Changing an antibody against a cupin domain-containing protein

The target is a cupin domain-containing protein from Bacteroidota: MNLSDIITVADKAVTAKNVLKATGTVTLLQIKKGGILNHHQSQTDAMLVLLSGKAVYEEAERTVVLTKIHDFVQIPAKVTHWVVGDEQSLLLLIQ

The starting antibody Fv, numbered sequentially along each chain: VH: QVQLQQSGPGLVKPSGTLSLTCAVSGASITSDTRYSWVRQSPGRGLEWIGGIFYNGFTIYSPSLKSRVTMSVDQPKNQFSLHLTSVTAADTAVYYCARKYGGSEYWGQGTLVTVSS VL: DIQLTQSPSSLSVSVGDRVTITCRASQAIYDVIAWYQQKPGKAPKLLLYAADKLQSGVPSRFSGSGSGTDFTLTISSLQPEDFATYYCQHFGPNRFFGGGTKVEIK

Nothing here was measured: all structures and effects on binding are model predictions.

1. Heavy-chain F57V joins light-chain Y30E, V32L and R95K. F57 covers target V56, V84, G85 and D86, Y30 and V32 flank target H39, and R95 forms a salt bridge with target E58. Predicted affinity falls. E30 hydrogen-bonds to H39, but the bridge disappears and V57 misses V84 and G85, losses that may outweigh the gain.

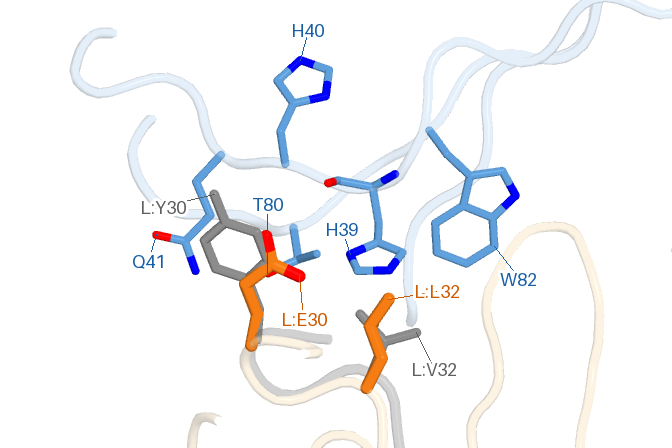
Light-chain Y30E and V32L near target H39, T80 and W82, with old side chains gray, new ones orange and target residues blue. These views use one predicted model apiece and draw its polar contacts as dashes; a bond that most other predictions lack is treated as absent in the text.

2. Again from the start come heavy-chain R34Y and F57Y with light-chain G92Y and P93V. R34 pairs with target E58, G92 grazes target W82, and P93 contacts target I36 and W82. The set is predicted to be very harmful. No reliable complex emerges, leaving the cause uncertain.

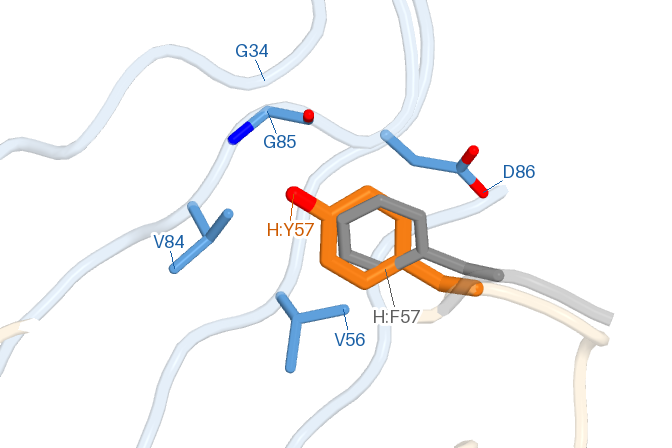
Heavy-chain F57Y, overlaid on the earlier pose, near target V56, V84 and D86.

3. Heavy-chain T33S and G101Q accompany light-chain F91Y. T33 brushes target T63, G101 has no stable contact, and F91 rests against target A60. Together they are predicted to be harmless, though no improvement. Y91 also reaches target W82 and Q101 skims target E61, apparently to little effect. None is kept.

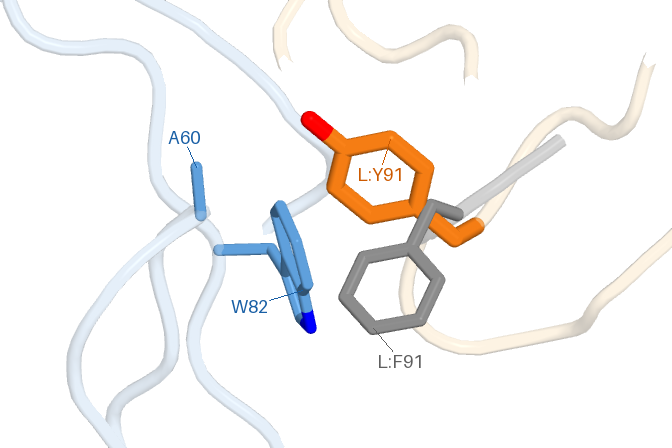
Light-chain F91Y beside target A60 and W82.

4. Heavy-chain F53M replaces a ring spanning target V56, E58, T63 and V65, while light-chain P93Y replaces the proline against I36 and W82. This variant is expected to be a weaker binder. M53 retains only V56 and T63, and Y93 only I36, suggesting that the original shapes fit these surfaces better.

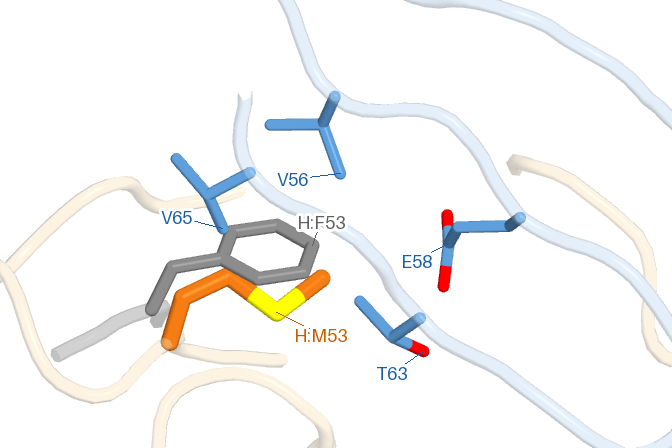
Heavy-chain F53M by target V56, E58, T63 and V65.

5. Heavy-chain F57K comes with light-chain A28E and K53R. A28 hydrogen-bonds through its backbone to target H39, and K53 forms a salt bridge with target E61. Predicted affinity falls sharply. The model cannot place the antibody reliably; a charge where F57 covered the target's valines is one possible cause.

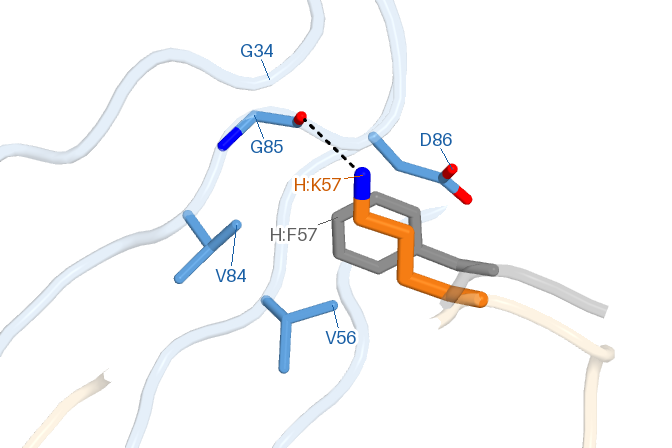
Heavy-chain F57K near target V56, V84 and D86.

6. The changes are heavy-chain Y54F and I59T with light-chain G92D and R95L. Y54 touches target V65, I59 touches target V84, G92 grazes W82, and R95 pairs with E58. They are predicted to weaken binding. F54 adds target T67 and D92 presses against W82, but T59 and L95 lose contact, perhaps costing more.

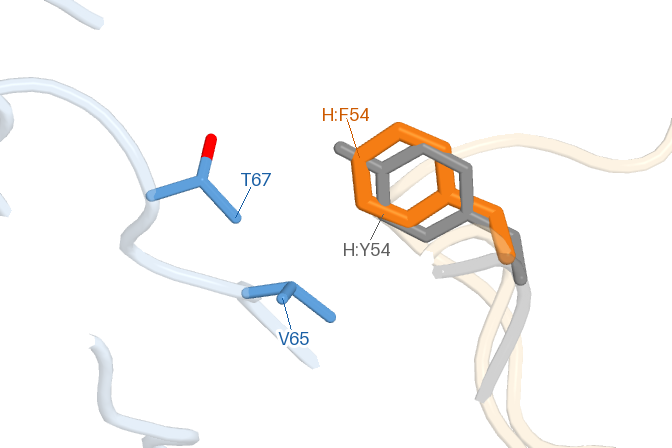
Heavy-chain Y54F beside target V65 and T67.

7. Heavy-chain G101Q and G102A join light-chain Y30L and N94F. Only Y30 has steady contacts, with target H39, H40, Q41 and T80. Predicted affinity rises, making this the best design so far. L30 keeps all but Q41, F94 reaches target I36, and Q101 and A102 brush target A60 and E61. Heavy-chain S31 gains a backbone hydrogen bond with target V65, while light-chain A28 loses its bond to H39. Added nonpolar contact may help, though no change is isolated.

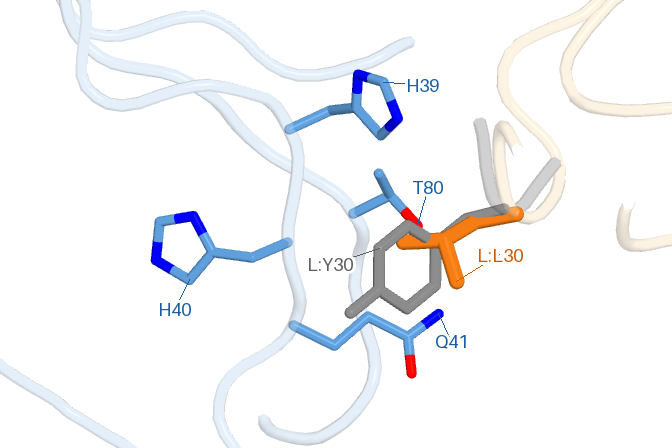
Light-chain Y30L near target H39, H40, Q41 and T80.

8. On this new base, heavy-chain T33S, R34A and Q101T accompany light-chain K53Y. R34 bridges to target E58; the other old residues touch the target only lightly. The combination is predicted to be harmful. A34 cannot form the bridge and Y53 leaves target E61, so removing positive charge opposite these glutamates is a plausible cause.

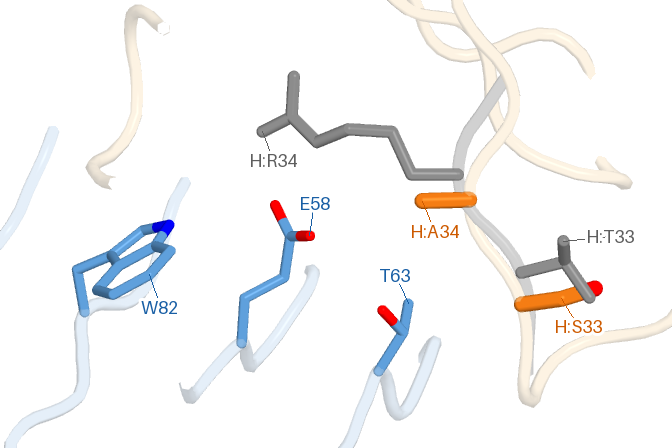
Heavy-chain R34A and T33S near target E58 and T63.

9. Heavy-chain T33S and light-chain F91Y return, with T33 skimming target T63 and F91 now against target A60 and W82. The pair is predicted to be helpful, and both are kept. Y91 holds those contacts and adds a backbone hydrogen bond with target H39, although light-chain R95 loses its bridge to E58. Both changes appeared in variant 3 without benefit, so their value seems to depend on the surrounding residues.

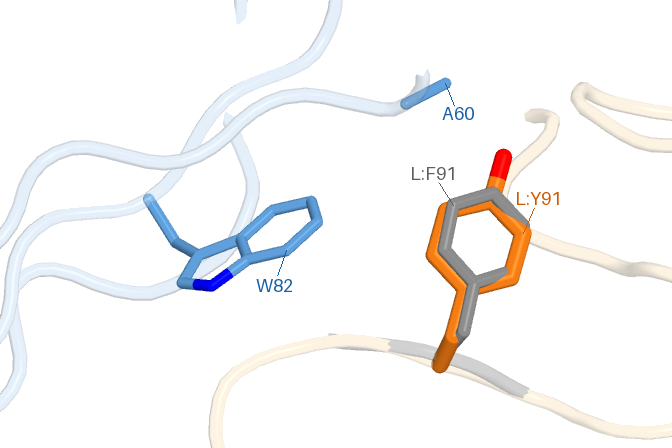
Light-chain F91Y alongside target A60 and W82.

10. Heavy-chain F53Q and F57L, with light-chain Y91R, replace aromatic rings: the phenylalanines around target V56, and the tyrosine against A60 and W82. The result is expected to be a much weaker binder. No dependable arrangement is found, possibly because so much flat, nonpolar surface goes at once.

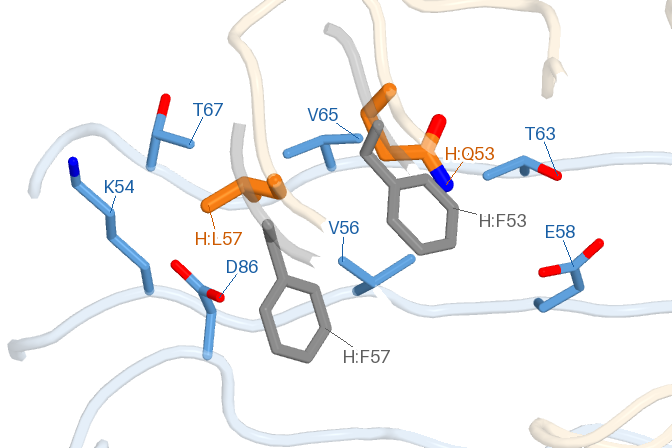
Heavy-chain F57L and F53Q near target V56, V65 and D86.

11. Heavy-chain F57I and Q101V come with light-chain G92S. F57 still covers the target's V56 and V84 patch, Q101 skims target A60 to R62, and G92 brushes H39 and W82. These changes are predicted to weaken binding greatly. V101 and S92 make firmer contact, but I57 misses V84 and G85, and heavy-chain hydrogen bonds to target V65, T67 and D86 vanish. The phenylalanine may help seat this whole region.

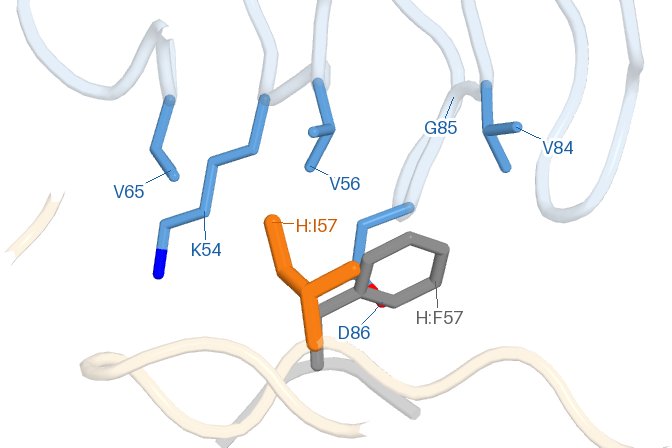
Heavy-chain F57I by target V56, V84, G85 and D86.

12. Heavy-chain I59L joins light-chain V32A and R95Y. I59 contacts target V84, V32 contacts target H39 and T80, and R95 now only grazes E58 and W82. The variant is expected to be a stronger binder and becomes the best design so far. All the changed positions touch the target less, so their contacts do not explain the gain. Light-chain H90 now meets H39, perhaps because alanine leaves room.

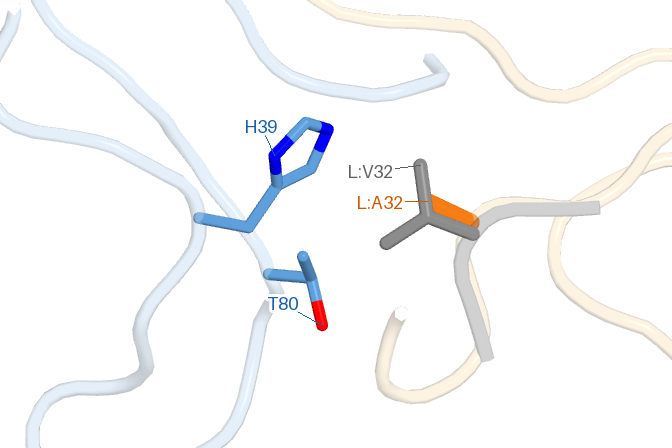
Light-chain V32A near target H39 and T80.

13. Light-chain A32V restores valine where alanine brushes target H39, and light-chain I33L alters a residue without steady target contact. Predicted affinity drops. V32 reaches H39, T80 and W82, but light-chain H90 loses its contact with H39 and Y91 its hydrogen bond. This fits the idea that a small residue 32 leaves room, although I33L may contribute.

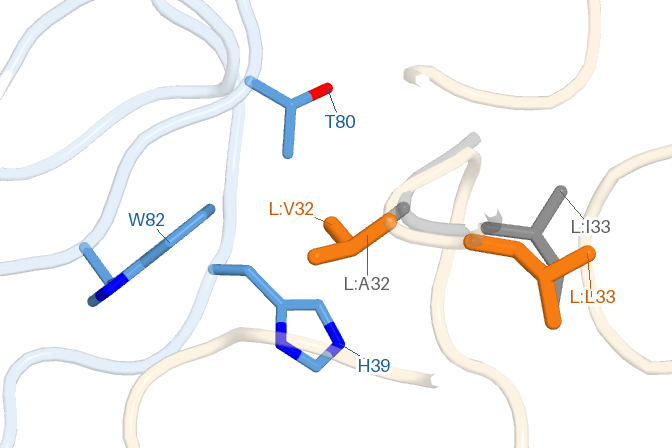
Light-chain A32V and I33L near target H39, T80 and W82.

14. Heavy-chain F57W accompanies light-chain Y91R and P93I. F57 contacts target V56, V84 and D86; Y91 contacts H39, A60 and W82; P93 contacts I36, W82 and V84. The trio is predicted to be very harmful. W57 and I93 preserve their contacts, W57 adding a hydrogen bond to D86, but R91 merely grazes W82. Heavy-chain K99 gains a bridge to E58 as light-chain K53 loses its own to E61. Losing the tyrosine is a likely contributor.

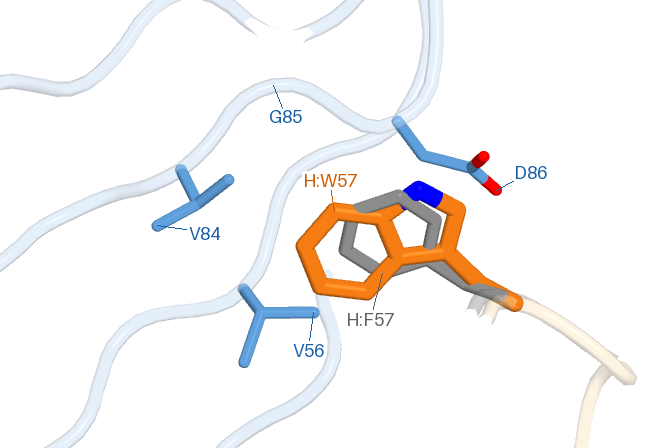
Heavy-chain F57W beside target V56, V84 and D86.

15. Heavy-chain Q101L replaces a residue skimming target A60 to R62, and light-chain L30I one touching target H39, H40 and T80. Predicted affinity is essentially unchanged, and neither is kept. L101 stays peripheral and I30 gives up only T80, suggesting some tolerance at both positions.

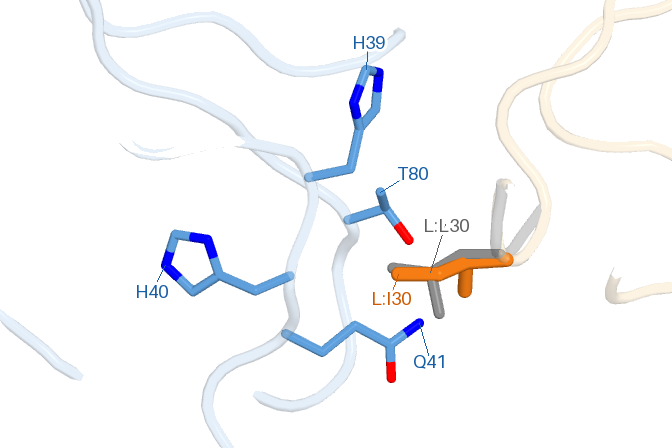
Light-chain L30I near target H39, H40 and T80.

Variant 12 is the best overall, with a confidently modelled interface and much stronger predicted binding than the start. It carries heavy-chain T33S, I59L, G101Q and G102A, and light-chain Y30L, V32A, F91Y, N94F and R95Y.

Its sequence is: VH: QVQLQQSGPGLVKPSGTLSLTCAVSGASITSDSRYSWVRQSPGRGLEWIGGIFYNGFTLYSPSLKSRVTMSVDQPKNQFSLHLTSVTAADTAVYYCARKYQASEYWGQGTLVTVSS VL: DIQLTQSPSSLSVSVGDRVTITCRASQAILDAIAWYQQKPGKAPKLLLYAADKLQSGVPSRFSGSGSGTDFTLTISSLQPEDFATYYCQHYGPFYFFGGGTKVEIK

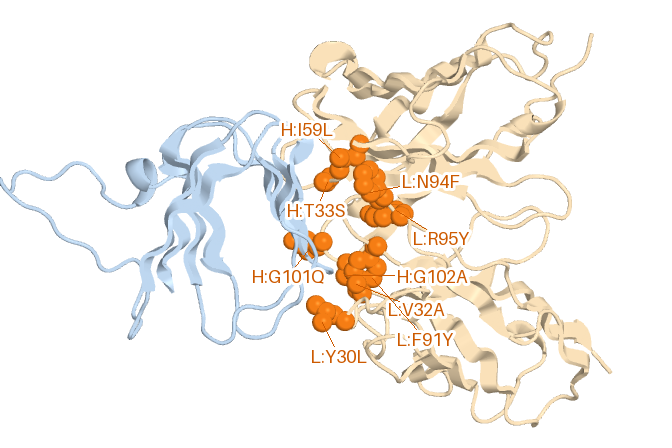
The final complex, target pale blue and binder pale orange, with side chains that differ from the start as orange spheres.

The predictions favor phenylalanines at heavy-chain 53 and 57, over the target's strand residues V56, V65 and V84. Heavy-chain S31, Y54 and N55 add hydrogen bonds to target V65, T67 and D86. Positive charges at heavy-chain 34 and light-chain 53 suit target E58 and E61, whereas light-chain R95 is replaceable once its bridge has faded.

Around target H39, I36 and W82, the favored light chain has an aliphatic residue at 30, a small one at 32, tyrosine at 91, proline at 93 and phenylalanine at 94. The predictions argue against replacing heavy-chain F53, F57 or R34, placing arginine at light-chain 91, or crowding H39. Because changes always came in groups, these preferences remain inferences.